# Reshaping a nanobody against a Paenibacillus nucleotidyl transferase domain

A phenylalanine projects from a helix of the target, a polymerase nucleotidyl transferase domain-containing protein from Paenibacillus, with both acidic and hydrophobic side chains around it. We follow a nanobody (VHH) directed at this site, comparing each variant with the incumbent, the best design so far. All structures and effects on binding are computed, not measured.

Target sequence: MRSLKVADITTLSNNEKQAIILLKERLEQNFKLVKLIMFGSKARGDHNEHSDVDLMVLVEDPKTTEIREKLSELQFDVIMEQDAPLMSTIENYKNWLEEKDISLPFKDNIESEGVEIEI

Starting nanobody: DVQLVESGGGSVQAGGSLRLSCAASGKGLSRYVFGWFRQAPGKEREGVAAGRYKSKHYYYADSVKGRFTVSLDNAENTVYLQMNSLKPEDTALYYCAALGLSQFGGASFENFEYWGQGTQVTVSS

Modelled complex:
């Protein structure tokens, strides 16, 4: 899986780049952020004008309802501020590595096509 | 579950103002994104404005920016749409809608789950 600075991701529009930068800052303020991975059509390069920006958020925090709700609040605010179609999923990093309660096809797809956002 | 009841529609001359209200029942406003939508005869329903409780950032369609303001009052469990400088093209059936905040993301803004019955707004020239 390659690692890029947001500025170097050529499949993203300017407002999408700004949205990822802002979301990352707010994730760092609210969670113990380990990795941020872009996947899906924007990572593959087969996107169209309606494609979401799909993000995997890997954190040290336990995955709870409260963590999920907080992510949803942060994502809503960033989507509205930047007019960017973010779609984020959050997982516990230890569970991700150990494949605990993780869909293996989903993980394999992200690791194959994903772009890690340099923190 | 959320039940939504709109009120405040009516007829007004161009340049006038109306305030729509949406009474929400169920759990408090903090768990939902609320939106206002409108549909004119023969046209697709379009998003007008949206927000969440305590947000500093609201969605407005370009056609209503600067004229319409959404606000959410958790104490009254009510969502408002203040419509100023109304134009004949604002004539439509206006709906209040809600989506669970945990289901919001990407382009899902247009796929709201709970809907009111609608309230008619008519703007004469």
């Amino acid at each position: 899986m390659r690692s890029l600075k947001v500025a170097d991701i050529t499949t993203l529009s300017n407002n999408e780049k700004q949205a990822i930068i802002l979301l990352k800052e707010r994730l760092e303020q609210n969670f113990k952020l380990v990795k941020l991975i872009m996947f899906g059509s924007k990572a593959r390069g087969d996107h169209n004008e309606h494609s979401d920006v799909d993000l995997m958020v890997l954190v040290e925090d336990p995955k709870t309802t409260e963590i999920r709700e907080k992510l949803s609040e942060l994502q809503f605010d960033v989507i509205m501020e930047q007019d960017a179609p973010l779609m984020s999923t959050i997982e516990n990093y230890k569970n991700w590595l150990e494949e605990k309660d993780i869909s293996l096809p989903f993980k394999d797809n992200i690791e194959s096509e994903g772009v890690e956002i340099e923190i | 579950d959320v039940q939504l009841v709109e009120s405040g529609g009516g007829s007004v001359q161009a340049g006038g103002s109306l305030r729509l209200s949406c009474a929400a029942s169920g759990k408090g406003l903090s768990r939902y994104v609320f939106g206002w939508f409108r549909q004119a005869p023969g046209k697709e329903r379009e998003g007008v404005a949206a927000g969440r409780y305590k947000s500093k950032h609201y969605y407005y369609a370009d056609s209503v920016k600067g004229r319409f303001t959404v606000s959410l009052d958790n104490a009254e469990n009510t969502v408002y749409l203040q419509m100023n400088s109304l134009k004949p093209e604002d004539t439509a059936l206006y709906y209040c809608a809600a989506l669970g905040l945990s289901q919001f993301g990407g382009a899902s803004f247009e796929n709201f789950e709970y809907w009111g019955q609608g309230t008619q707004v008519t703007v004469s020239s």

Residues are numbered sequentially along each chain, not by an antibody scheme. The phenylalanine is target F76, initially surrounded by binder V33, R52, L101 and F104.

## L101→W

Predicted binding is what we examine for L101→W, and the result is a large loss relative to the starting design. In CDR3, L101 rests against target S72, E73 and F76. With tryptophan, the nanobody cannot be placed reliably, perhaps because the indole is too bulky to lie so close to the helix. Leucine stays.

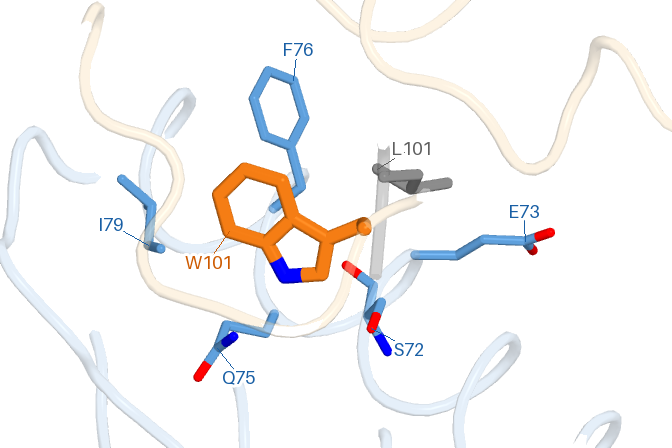
L101→W near target S72, E73 and F76, with the old side chain gray, the new one orange and target residues blue. Only one of the repeated predictions is pictured each time, with dashes for its possible hydrogen bonds; the discussion ignores those that don't recur across predictions.

## F104→I + G106→A

Following F104→I + G106→A, the modelled complex is far less stable. Both original CDR3 residues form backbone hydrogen bonds, F104 to target Q75 and G106 to target L86, while the F104 ring meets target F76, I79 and M80. The variant has no dependable binding mode and is dropped. Losing the ring or restricting the glycine backbone could each be responsible.

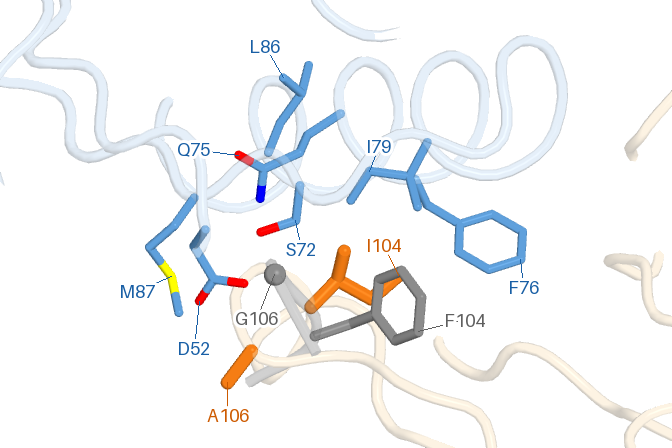
F104→I + G106→A beside target Q75, F76, I79 and L86.

## V33→G + R52→K

V33→G + R52→K appears to impair predicted binding severely. V33 in CDR1 touches target F76, and R52 in CDR2 lies against E73 and F76 while forming a salt bridge with D77. Glycine removes a hydrophobic side chain, and lysine keeps the charge without arginine's flat guanidinium group. Either may explain why the variant's placement is uncertain, and neither is kept.

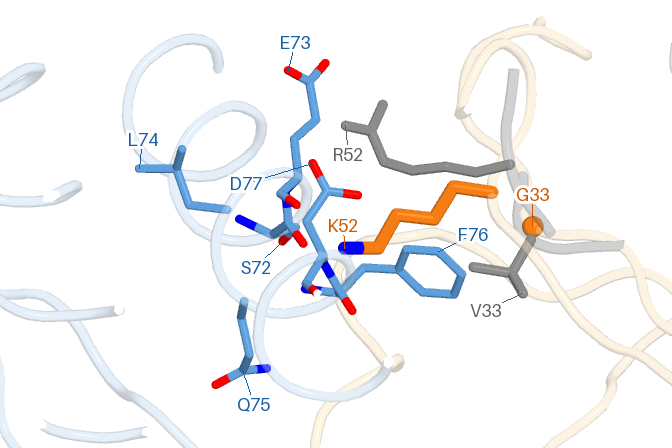
V33→G + R52→K laid onto the earlier pose, near target E73, F76 and D77.

## F104→W + G105→E

Scoring F104→W + G105→E suggests much poorer binding, and no trustworthy complex emerges. Binder G105 only grazes target Q75, I79, L86 and M87. Glutamate would add bulk and negative charge near target D52, while tryptophan might crowd the space around F76 and I79. The two effects cannot be separated, and the incumbent stands.

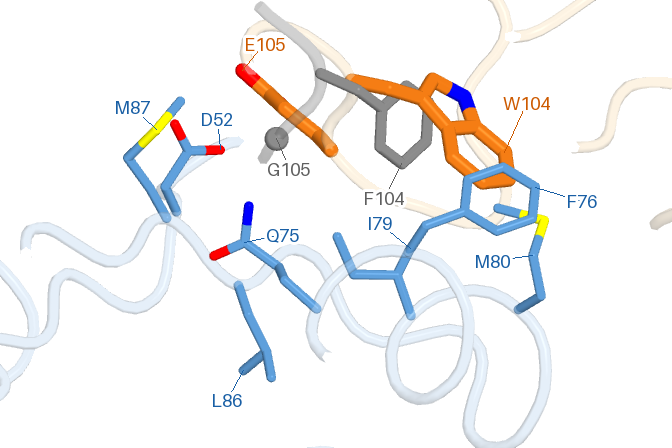
F104→W + G105→E laid onto the earlier pose, near target D52, F76, I79 and M87.

## L101→Y

The L101→Y variant, set against the incumbent, is predicted to be a far weaker binder. Leucine's fit against target S72, E73 and F76 gives way to an unsettled complex. Two aromatics have now failed here as single substitutions, which suggests too little room for a large ring.

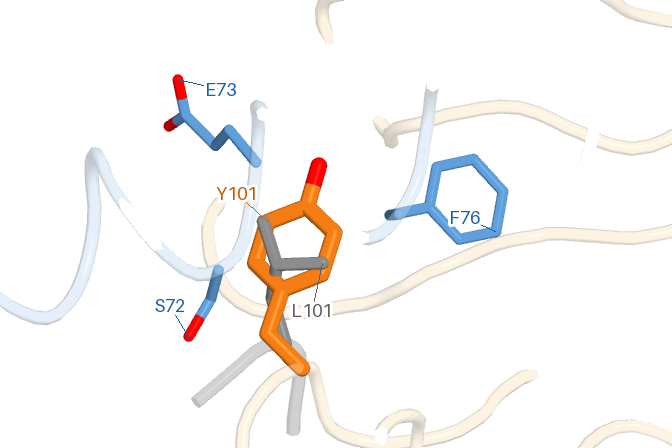
L101→Y beside target S72, E73 and F76.

## S102→L

For S102→L, the computed result is a gain in binding over the incumbent. Serine at this CDR3 position only brushes target S72, whereas leucine reaches R68 and E69 farther along the helix. Charged residues have hydrocarbon stems, and leucine probably benefits from covering them. This variant becomes the incumbent.

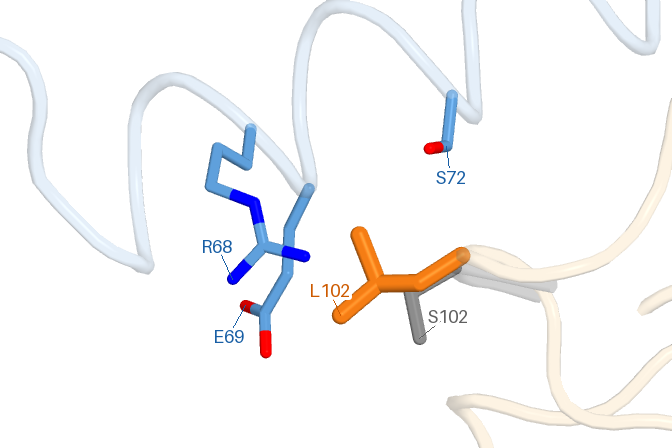
S102→L beside target R68, E69 and S72.

## S55→L

Following S55→L, the complex is predicted to be less stable. S55 in CDR2, hydrogen-bonded to target D77 at the start, only skims F76 and D77 in the incumbent. Leucine finds no lasting partner. Binder R52 and Y59 gain contacts, but H57 loses its packing with target E81, F104 leaves M80, and A107 loses a backbone hydrogen bond to D52. The cost may therefore be indirect. Serine stays.

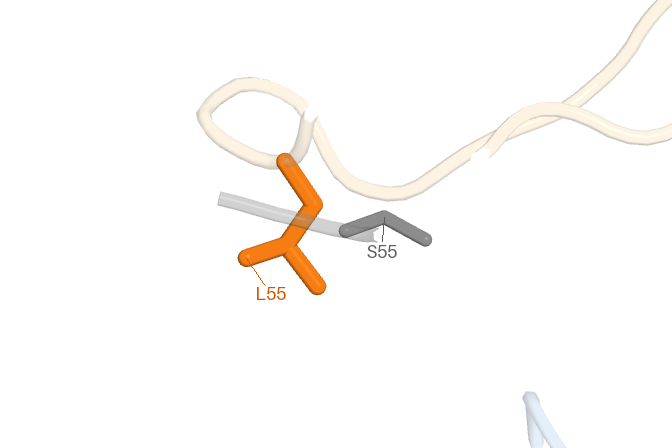
S55→L with the old binder laid onto the new pose and no target residue close enough to draw.

## G106→R

G106→R appears to weaken modelled binding. Arginine gains a salt bridge with target D52 and leans on P85, but glycine's backbone bond to L86 disappears, as do those from binder F104 to Q75 and A107 to D52. The new charge pair seems a poor trade for this main-chain anchoring, and glycine is retained.

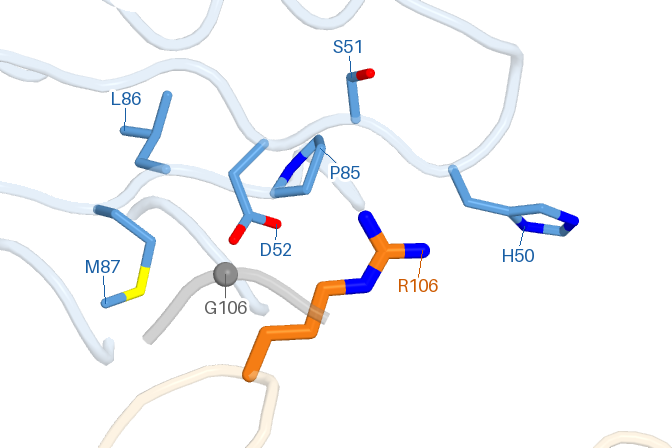
G106→R beside target D52, P85 and L86.

## Y58→F + L101→W + G106→R

Scoring Y58→F + L101→W + G106→R suggests far poorer binding, with no reliable arrangement to inspect. Y58 in CDR2 makes only glancing contact with target M80. The other two substitutions, at the helix contact and the bond to L86, each did harm alone, so this rejected variant says little about removing the tyrosine hydroxyl.

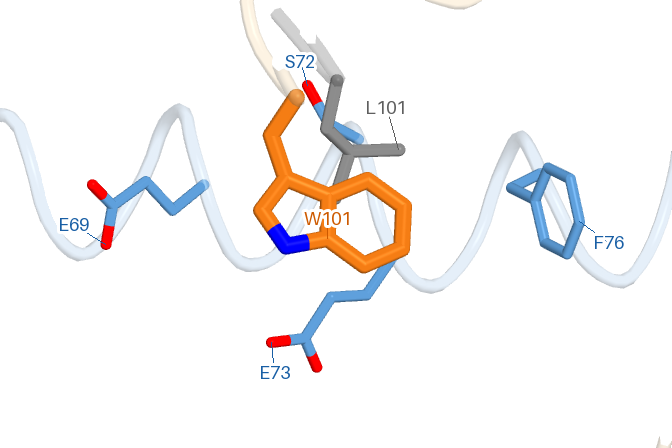
L101→W in this variant, near target E69, S72, E73 and F76.

## S55→Q + L102→F + G106→D

Set against the incumbent, S55→Q + L102→F + G106→D is expected to bind much more weakly, and its position on the target is unresolved. Aspartate could disturb the backbone bond to target L86 and repel D52. Phenylalanine may fit R68 and E69 less well than leucine, and glutamine enlarges a marginal contact residue. No single cause is isolated, and none of the three is kept.

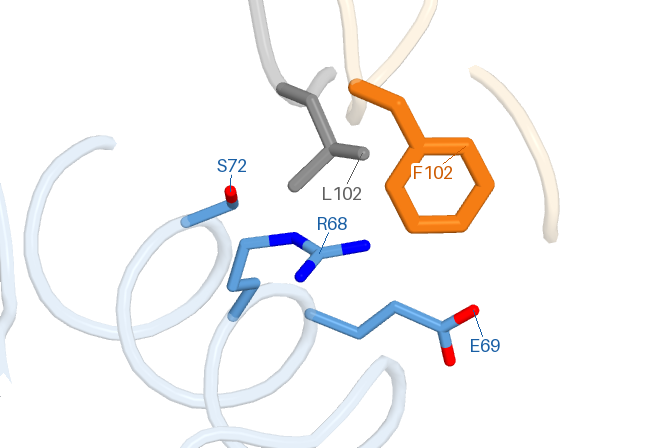
L102→F beside target R68, E69 and S72.

## S55→R + Y58→I

Examining S55→R + Y58→I gives a large predicted loss in binding. Both original CDR2 residues touch the target only lightly, S55 at F76 and D77 and Y58 at M80, yet the variant has no convincing placement. The contacts do not explain so large a drop. The incumbent is unchanged.

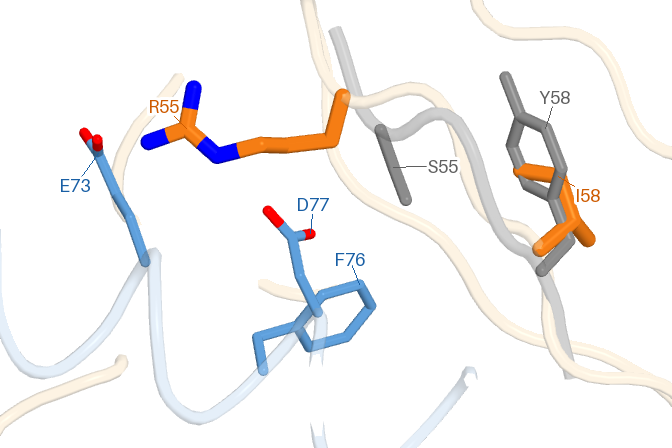
S55→R + Y58→I laid onto the earlier pose, near target E73, F76 and D77.

## K54→S + F109→W

Following K54→S + F109→W, the modelled complex is more stable. F109 in CDR3 touched target M80 at the start but has no persistent contact in the incumbent, and the larger tryptophan reaches that methionine again. Binder S55 also settles against F76. Position 54 in CDR2 holds no steady contact with either side chain, so tryptophan is the likelier contributor, though it is not tested alone. Both substitutions carry forward.

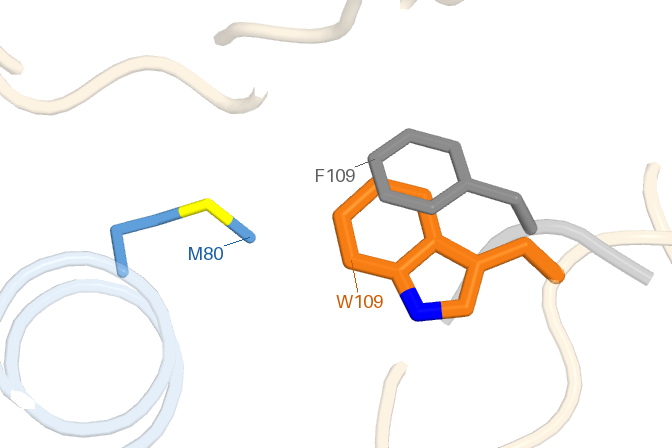
F109→W beside target M80.

## R31→S + L99→V + G105→R

R31→S + L99→V + G105→R appears to impair predicted binding greatly. Serine gives up the CDR1 salt bridge from R31 to target E69, while binder position 99 has no stable contact before or after. R105 pairs with target D52 and touches M87, but the nanobody shifts: Y59 gains contacts as S55 loses F76 and D77 and H57 loses M80. Again, a salt bridge to D52 seems not to cover the losses, and the variant is discarded.

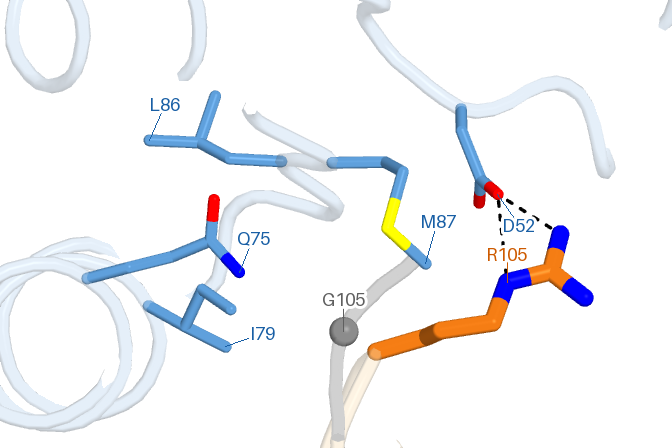
G105→R near target D52, L86 and M87.

## V33→L + G106→K

Scoring V33→L + G106→K suggests much poorer binding. Binder L33 still meets target F76, but K106 forfeits the backbone bond to L86 and scarcely reaches M87. The nanobody moves, again trading S55 and H57 contacts for Y59 contacts. Given the result for G106→R, losing glycine is a plausible cause, although leucine may contribute. Neither is adopted.

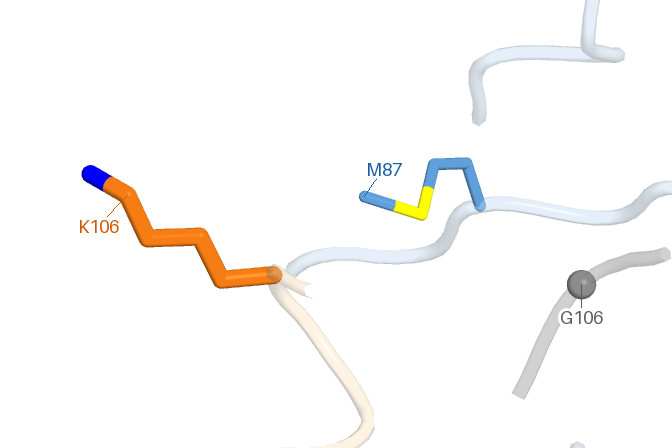
G106→K near target M87, with the old binder laid onto the new pose.

## H57→K + L101→I + S108→P

The H57→K + L101→I + S108→P variant, set against the incumbent, is a stronger predicted binder. In CDR2, H57 lay against target D77, M80 and E81 and hydrogen-bonded to E81; lysine instead forms a salt bridge with that glutamate. I101 preserves leucine's contacts with S72, E73 and F76. In CDR3, proline replaces an unengaged serine and nestles against I79, M80 and D83, possibly also stiffening the loop.

Binder Y59 takes over contacts with F76 and D77 from S55, and F104 lets go of M80. The three substitutions carry forward together, with their individual contributions unknown.

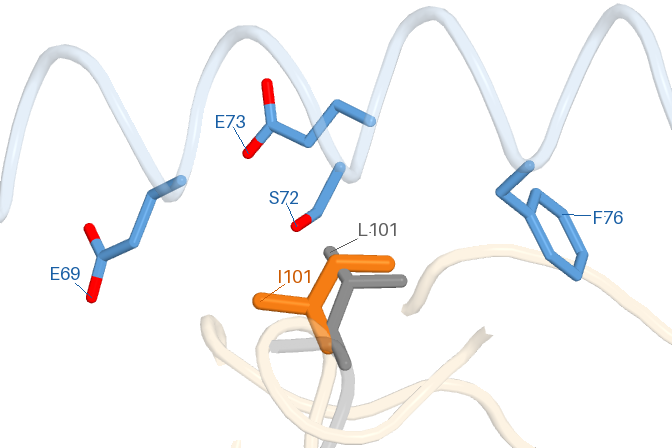
L101→I beside target E69, S72, E73 and F76.

## What this target wants from a binder

The best design carries K54→S + H57→K + L101→I + S102→L + S108→P + F109→W and is predicted to bind far better than the start, with a confidently modelled interface.

Final nanobody: DVQLVESGGGSVQAGGSLRLSCAASGKGLSRYVFGWFRQAPGKEREGVAAGRYSSKKYYYADSVKGRFTVSLDNAENTVYLQMNSLKPEDTALYYCAALGILQFGGAPWENFEYWGQGTQVTVSS

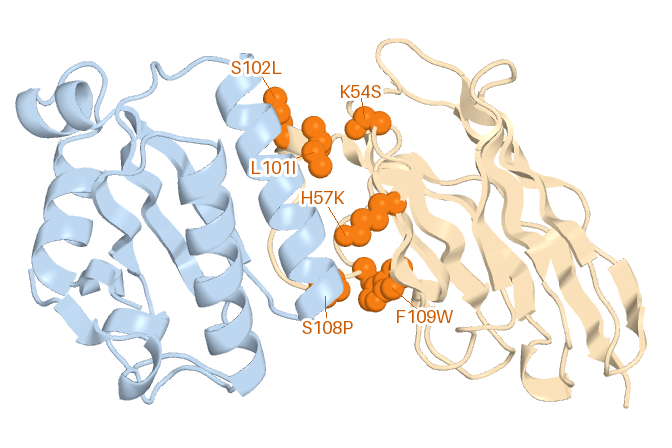
The final complex, with the target pale blue, the binder pale orange and side chains that differ from the start as orange spheres.

The predictions favor hydrophobic cover along the target helix. Binder V33, Y59, I101 and F104 surround F76, L102 lies against R68 and E69, and P108 and W109 meet M80. They also favor positive partners for the helix's acids: binder R31 for E69, R52 for E73 and D77, and K57 for E81, with Y59 adding hydrogen bonds to D77 and E81.

In CDR3, they favor keeping the backbone bonds from F104 to target Q75 and from G106 to L86. The clearest things to avoid are large aromatics at binder position 101, replacing glycine at 106, and leucine at 55. Charged residues at 105 also fare poorly, though only combinations test them.